Interviewer: What is the target, and where is its site?

Designer: It is ribosome-binding factor A from an unclassified deltaproteobacterium. The site spans its C-terminal helix, the neighbouring strands and its N-terminal region. All structures and binding effects here are predictions, so experiments might show something different.

Interviewer: The target sequence is: MSRNLPYNRADRIAQQIYQVAASFIYEDTDDERLIGIQITRAAMTNDLSIARIYFYLDGGKDKQEAAKHALEAKRSGLKHKIGQELLLKIMPRIDFFLDEGVENAERIEEILKNLKSEV

The starting 72-residue minibinder is: SIRALLEELAKWHRENRRKSPNAPEPVDDVDNATLDQFEGLLEFYLDYKVMFRGMSEKEAQELKDFVMSLAQ

Folding the sequences together gives this model.
């Protein structure tokens, strides 16, 4: 755990679920609550029983909560697409969360950019 | 600065450790963090960039090597 392995199976599947979810949402144009949404990451428990899908949408907590409800309404369609595109023994539970780390990531990128420019 | 990067990486870890089963150990004392702890936090952030934000593994390795050279 102290040394990072590039992937384990949970991380690989999480990346695949992220890609399917991002594609699924990009193709879906019928819900105004999802306009401007990004799927930003996914995480998987090691036993592969739960997939957490993270999203971000600008515009405040009420708009973000409405977007979460819109995603939850599409959960069954997303599970179907995951089942079509991935060979999973057991379909995980899909949970959606606001990505509260987006602003911190922006600060990290700014610092890294500044470090590169100082050399 | 490297110090500013370490502070934000420690915050990133605190905000994101429960999103990944492979998160490194917490770093509670930023002022006395070792180079190994710093590298672990940096790797944790860069893994996110590789997996979800379009960074290649080669880019991640080059950036890590660069940052670690500045931290020594």
């Amino acid at each position: 755990m102290s040394r990072n392995l590039p992937y384990n199976r949970a991380d690989r599947i999480a990346q695949q679920i992220y890609q399917v979810a991002a594609s699924f949402i990009y193709e879906d144009t019928d819900d105004e609550r999802l306009i401007g949404i990004q799927i930003t990451r996914a995480a998987m428990t090691n036993d592969l029983s739960i997939a957490r899908i993270y999203f971000y949408l600008d515009g405040g907590k009420d708009k973000q909560e409405a977007a979460k409800h819109a995603l939850e309404a599409k959960r069954s369609g997303l599970k179907h697409k995951i089942g079509q595109e991935l060979l999973l023994k057991i379909m995980p539970r899909i949970d959606f969360f606001l990505d509260e780390g987006v602003e911190n990531a922006e600060r990290i990128e700014e610092i890294l950019k500044n470090l590169k420019s100082e050399v | 600065s490297i110090r500013a990067l370490l502070e934000e990486l420690a915050k990133w870890h605190r905000e994101n450790r429960r999103k990944s089963p492979n998160a490194p150990e917490p770093v509670d004392d930023v002022d006395n963090a070792t180079l190994d702890q710093f590298e672990g936090l940096l790797e944790f952030y860069l893994d996110y960039k590789v997996m979800f934000r379009g960074m290649s593994e080669k880019e991640a390795q080059e950036l890590k090597d660069f940052v670690m050279s500045l931290a020594q």

Mutations are always in the binder. Its Glu8, on helix 1, hydrogen-bonds to target Asn104, forms a salt bridge with Arg107 and touches Ile108 and Ile111. True or false: Glu8Gln would outperform the starting design.

Designer: False, they are predicted to tie, so Glu8 stays. Neutral glutamine keeps the packing and a hydrogen bond to Asn104, suggesting that the lost salt bridge matters little.

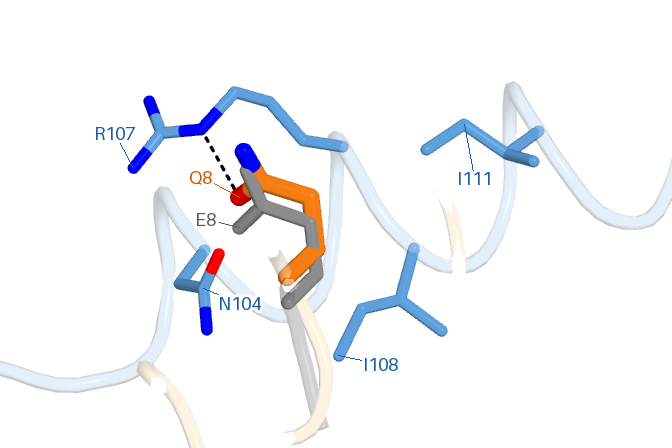
Glu8Gln, old side chain gray and new orange, with target Asn104, Arg107, Ile108 and Ile111 in blue. In every panel, a dashed line is a polar contact in that particular model; the discussion ignores those that don't recur across predictions.

Interviewer: Binder Leu5 rests against target Ile111 and Leu112, and binder Phe66, on helix 3, against Leu115, Lys116 and Val119. With Leu5Gln and Phe66Tyr, would binding get stronger?

Designer: No, it is predicted to weaken greatly, with no reliable binding pose. Polar glutamine may suit that hydrophobic patch poorly, but this round cannot separate the mutations.

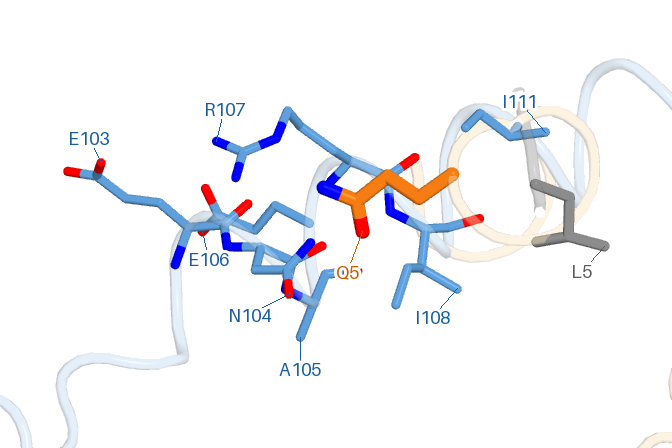
Leu5Gln laid onto the earlier pose, with target Asn104, Ile108 and Ile111.

Interviewer: Binder Lys11 touches target Asn104. On helix 2, binder Tyr45 lies against Ala105 and Ile108 and hydrogen-bonds to Glu109. What happens with Lys11Tyr and Tyr45Glu?

Designer: Predicted binding gets much weaker, and the binder's placement becomes uncertain. Trading an aromatic ring for a negative charge beside Glu109 is a plausible cause, though Lys11Tyr may contribute.

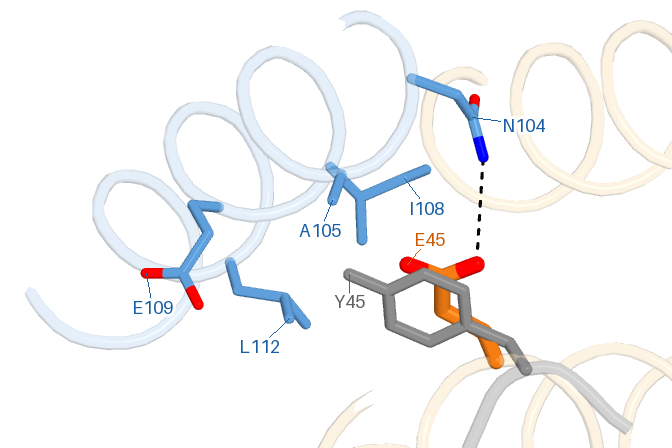
Tyr45Glu with target Ala105, Ile108 and Glu109.

Interviewer: What is the net effect of Phe66Tyr alone, beside target Leu115, Lys116 and Val119?

Designer: Essentially none is predicted. Tyrosine keeps the Lys116 contact and hydrogen-bonds to the Leu115 backbone. That points to Leu5Gln as the likely problem in the earlier pair.

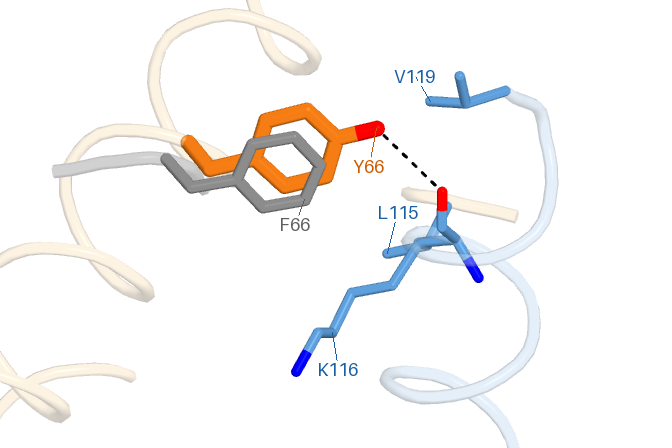
Phe66Tyr with target Leu115, Lys116 and Val119.

Interviewer: Binder Phe52, on helix 2, nestles against target Tyr18, Arg41 and Ala42, with a backbone hydrogen bond to Tyr18. True or false: Phe52Val would outperform the best design so far.

Designer: False, it is predicted to underperform badly, and no dependable pose emerges. Valine is hydrophobic too, but probably too short to fill the ring's space.

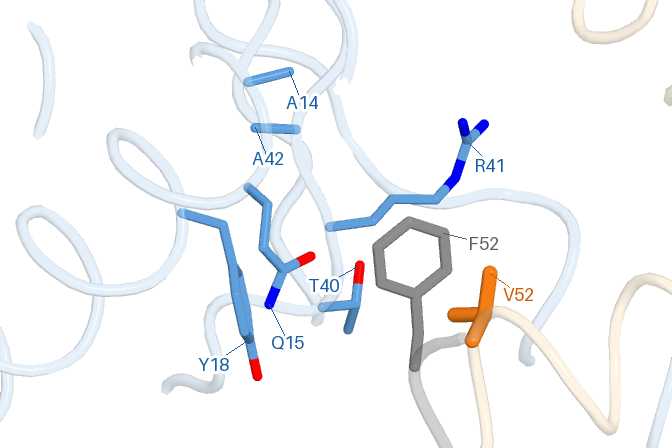
Phe52Val with target Gln15, Tyr18, Arg41 and Ala42.

Interviewer: If Phe66Ile replaced the ring that meets target Leu115, Lys116 and Val119, would binding get stronger?

Designer: No, predicted binding stays about the same. Isoleucine only grazes Val119, but binder Leu63 now reaches Lys116 and binder Leu70 reaches Val119, which may compensate.

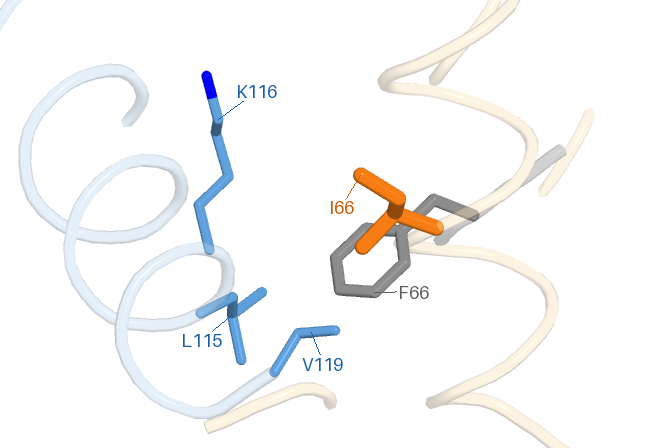
Phe66Ile with target Leu115, Lys116 and Val119.

Interviewer: What happens if we go with Phe66Met against that same patch?

Designer: Nothing really; computed binding is roughly unchanged. Methionine touches target Lys116 and Val119. This position seems to accept varied large side chains, and Phe66 stays.

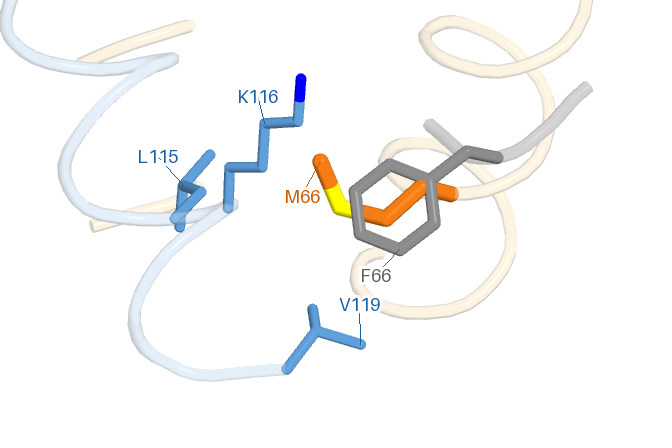
Phe66Met with target Leu115, Lys116 and Val119.

Interviewer: Binder loop residue Asn22 brushes target Asp11, and binder Lys49, on helix 2, forms a salt bridge with Glu109. What is the net effect of Asn22Asp with Lys49Glu?

Designer: A large predicted loss, with no trustworthy pose. Each mutation puts a negative charge near an acidic target residue, so repulsion at either could be responsible.

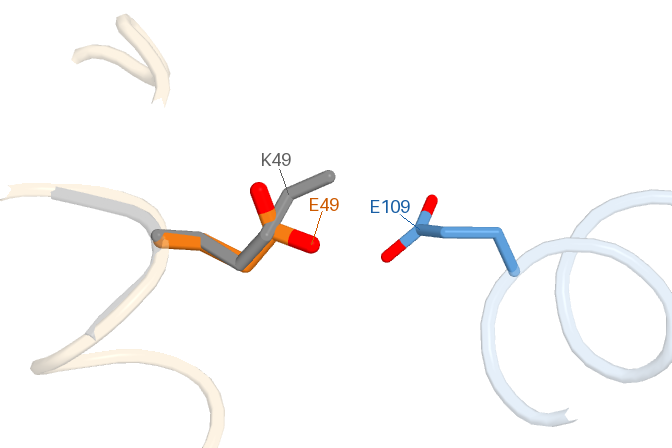
Lys49Glu laid onto the earlier pose, with target Glu109.

Interviewer: Binder Arg18, in the loop, has no lasting target contact. True or false: Arg18Gln would outperform the best design so far.

Designer: False, a tie is predicted. Glutamine makes no lasting contact either, which probably explains it.

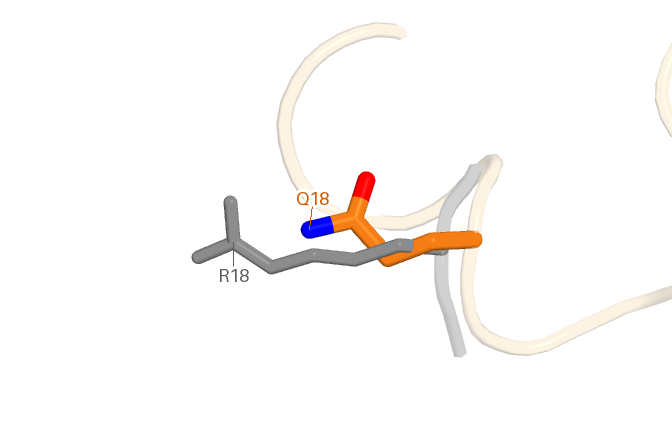
Arg18Gln, with no target residue close enough to draw.

Interviewer: Binder Ala4 grazes target Ile111, while binder Glu8 pairs with Arg107. With Ala4Asp and Glu8Leu, would binding get stronger?

Designer: No, it is expected to stay about the same, so the starting design remains our base. Asp4 still only grazes Ile111. Leu8 keeps the packing and a backbone hydrogen bond with target Asn104, again suggesting the salt bridge is dispensable.

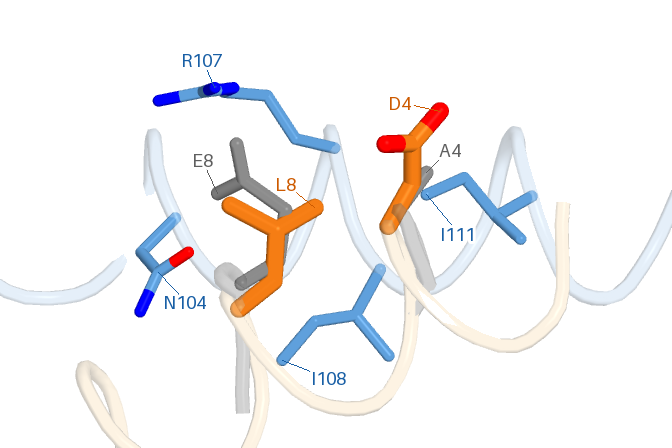
Glu8Leu and Ala4Asp with target Asn104, Arg107, Ile108 and Ile111.

Interviewer: Binder Pro21, in the loop, lightly touches target Asn46. What happens with Pro21Ser?

Designer: Predicted binding improves, and Ser21 is carried forward. It hydrogen-bonds to target Asn8 and Asp11, while binder Glu57 gains a salt bridge with target Arg3. Unlike proline, serine offers a hydroxyl and a backbone NH, which likely suit this polar patch.

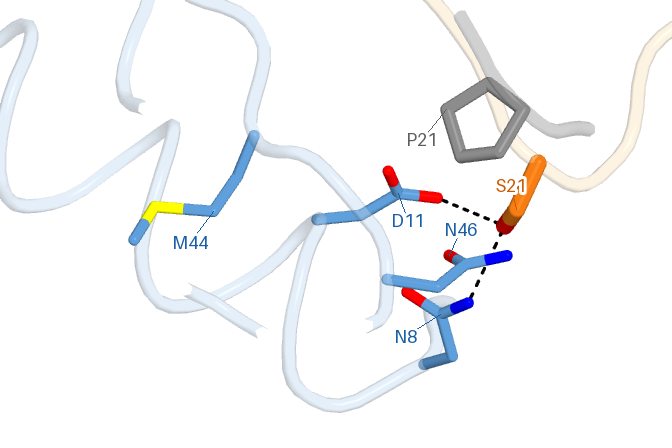
Pro21Ser with target Asn8, Asp11, Met44 and Asn46.

Interviewer: Neither binder Glu15, on helix 1, nor Gly40, on helix 2, contacts the target consistently. What is the net effect of Glu15Ile with Gly40Ala?

Designer: A predicted net gain, and both are kept. Ile15 settles against target Gly101, and binder Phe52 gains contact with Gln15. Isoleucine may cover the surface that glycine leaves open, while Ala40, still without steady contact, may stabilize its helix. Either could be responsible.

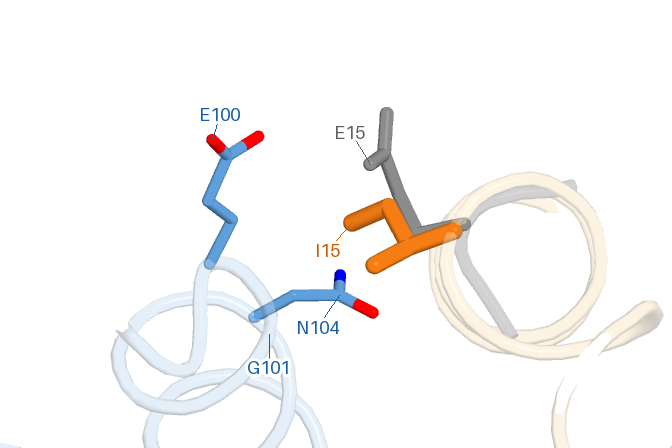
Glu15Ile with target Glu100, Gly101 and Asn104.

Interviewer: On helix 1, binder Ala4 skims target Ile111 and binder Asn16 hydrogen-bonds to Arg41. True or false: Ala4Tyr with Asn16Glu would outperform the best design so far.

Designer: False, it is predicted to underperform. Tyr4 adds little contact. Glu16 forms a salt bridge with Arg41 but sits near target Asp99, and binder Glu8 loses its hydrogen bonds to Asn104. Repulsion and lost contacts may outweigh the new bridge.

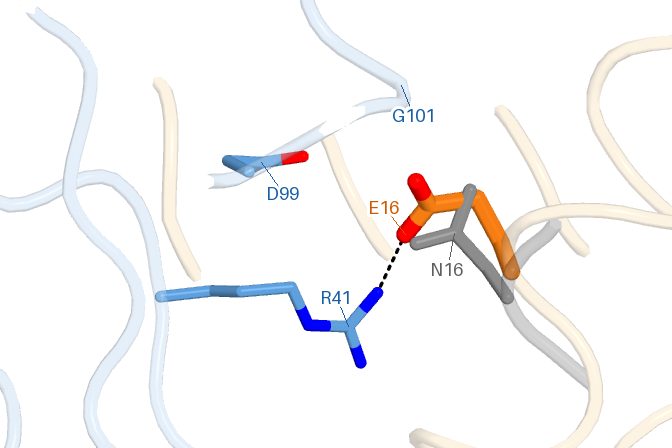
Asn16Glu with target Arg41, Asp99 and Gly101.

Interviewer: Binder Glu8 still contacts target Asn104, Arg107, Ile108 and Ile111. If the binder carried Glu8Ala, would binding get stronger?

Designer: No, modelled binding stays about the same, and Glu8 remains. Alanine touches only Ile108, so glutamate's other contacts apparently contribute little overall.

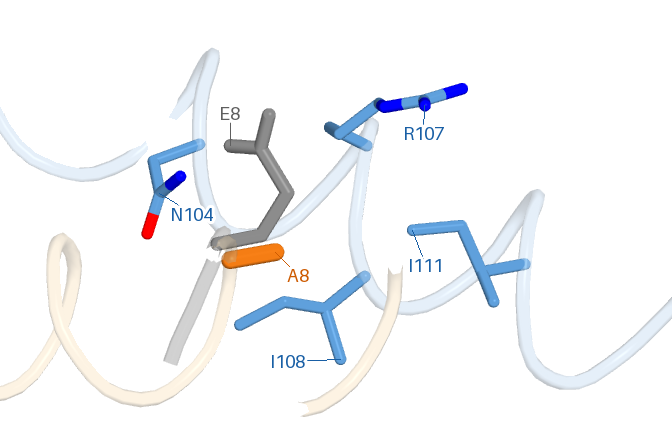
Glu8Ala with target Asn104, Arg107, Ile108 and Ile111.

Interviewer: Binder Tyr45 meets target Ala105, Ile108 and Glu109, and binder Phe52 meets Gln15, Tyr18 and Arg41. What happens with Tyr45Trp and Phe52Tyr?

Designer: Predicted binding gets weaker. Trp45 reaches target Leu112 but loses Ala105 and the hydrogen bond to Glu109. Tyr52 bonds to the target's Ala42 backbone but loses Gln15. One or both larger side chains may fit less well.

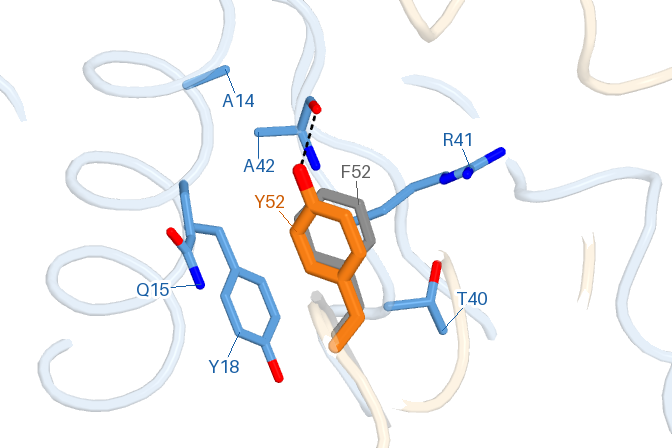
Phe52Tyr with target Gln15, Tyr18, Arg41 and Ala42.

Interviewer: Binder Ser20, in the loop, just reaches target Asp11, and binder Ala60, on helix 3, just reaches Arg3. What is the net effect of Ser20Tyr with Ala60Ile?

Designer: A large predicted loss, leaving the pose unresolved. Such faint contacts don't explain it, though added bulk might crowd the interface or disturb the binder's fold.

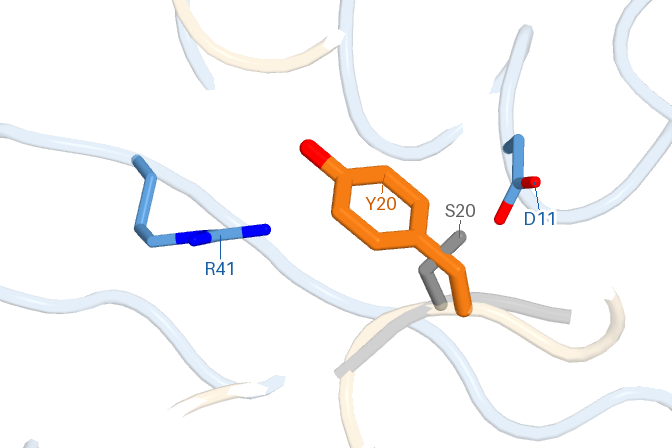
Ser20Tyr laid onto the earlier pose, with target Asp11 and Arg41.

Interviewer: Binder Lys11 now only brushes target Asn104, and binder Arg18 has no regular partner. True or false: Lys11Glu with Arg18Gly would outperform the best design so far.

Designer: True, it is predicted to bind better, and both are kept. Glu11 rests against Asn104, while Gly18 has no steady contact. Binder Ser21 gains backbone-mediated hydrogen bonds with target Asn8 and Asp11, and binder Asn22 meets Tyr7. Glycine may let the loop settle, and glutamate may suit nearby target Arg107, but neither effect is isolated.

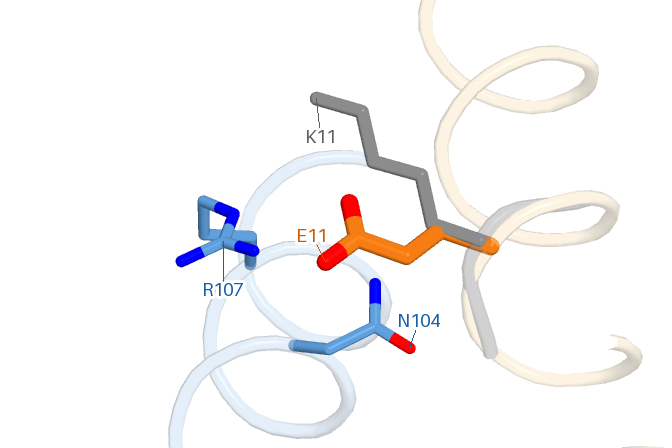
Lys11Glu with target Asn104 and Arg107.

Interviewer: Which design is best overall?

Designer: The one carrying Lys11Glu, Glu15Ile, Arg18Gly, Pro21Ser and Gly40Ala. It is predicted to bind far better than the start, with a confidently modelled interface. Its sequence is: SIRALLEELAEWHRINRGKSSNAPEPVDDVDNATLDQFEALLEFYLDYKVMFRGMSEKEAQELKDFVMSLAQ

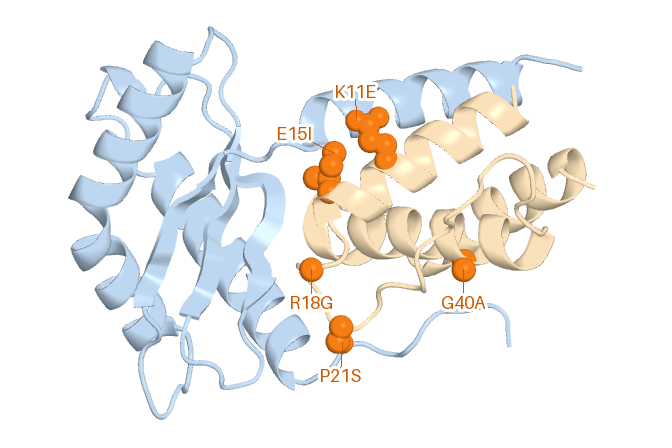
The final complex, target pale blue and binder pale orange, with side chains that differ from the start as orange spheres.

Interviewer: What does this target want from a binder?

Designer: The predictions favor hydrophobic cover along the target's C-terminal helix, where binder Leu5, Leu9, Trp12, Leu63 and Leu70 meet target Ile108, Ile111, Leu112 and Leu115. They favor binder Tyr45 and positive Lys49 beside target Glu109, a phenyl ring at binder position 52 against target Tyr18 and Arg41, and neutral binder Asn16 near target Asp99.

In the binder's loop, they favor a small hydrogen-bonding residue at 21. Ile15 with Ala40, and Glu11 with Gly18, are favored as pairs. Binder positions 8 and 66 tolerate several side chains without predicted gain.

They argue against shrinking Phe52 to valine. Less certainly, because the evidence comes from paired mutations, they argue against a polar residue at binder position 5, acids at 16, 22, 45 or 49, and extra bulk at 20, 45, 52 or 60.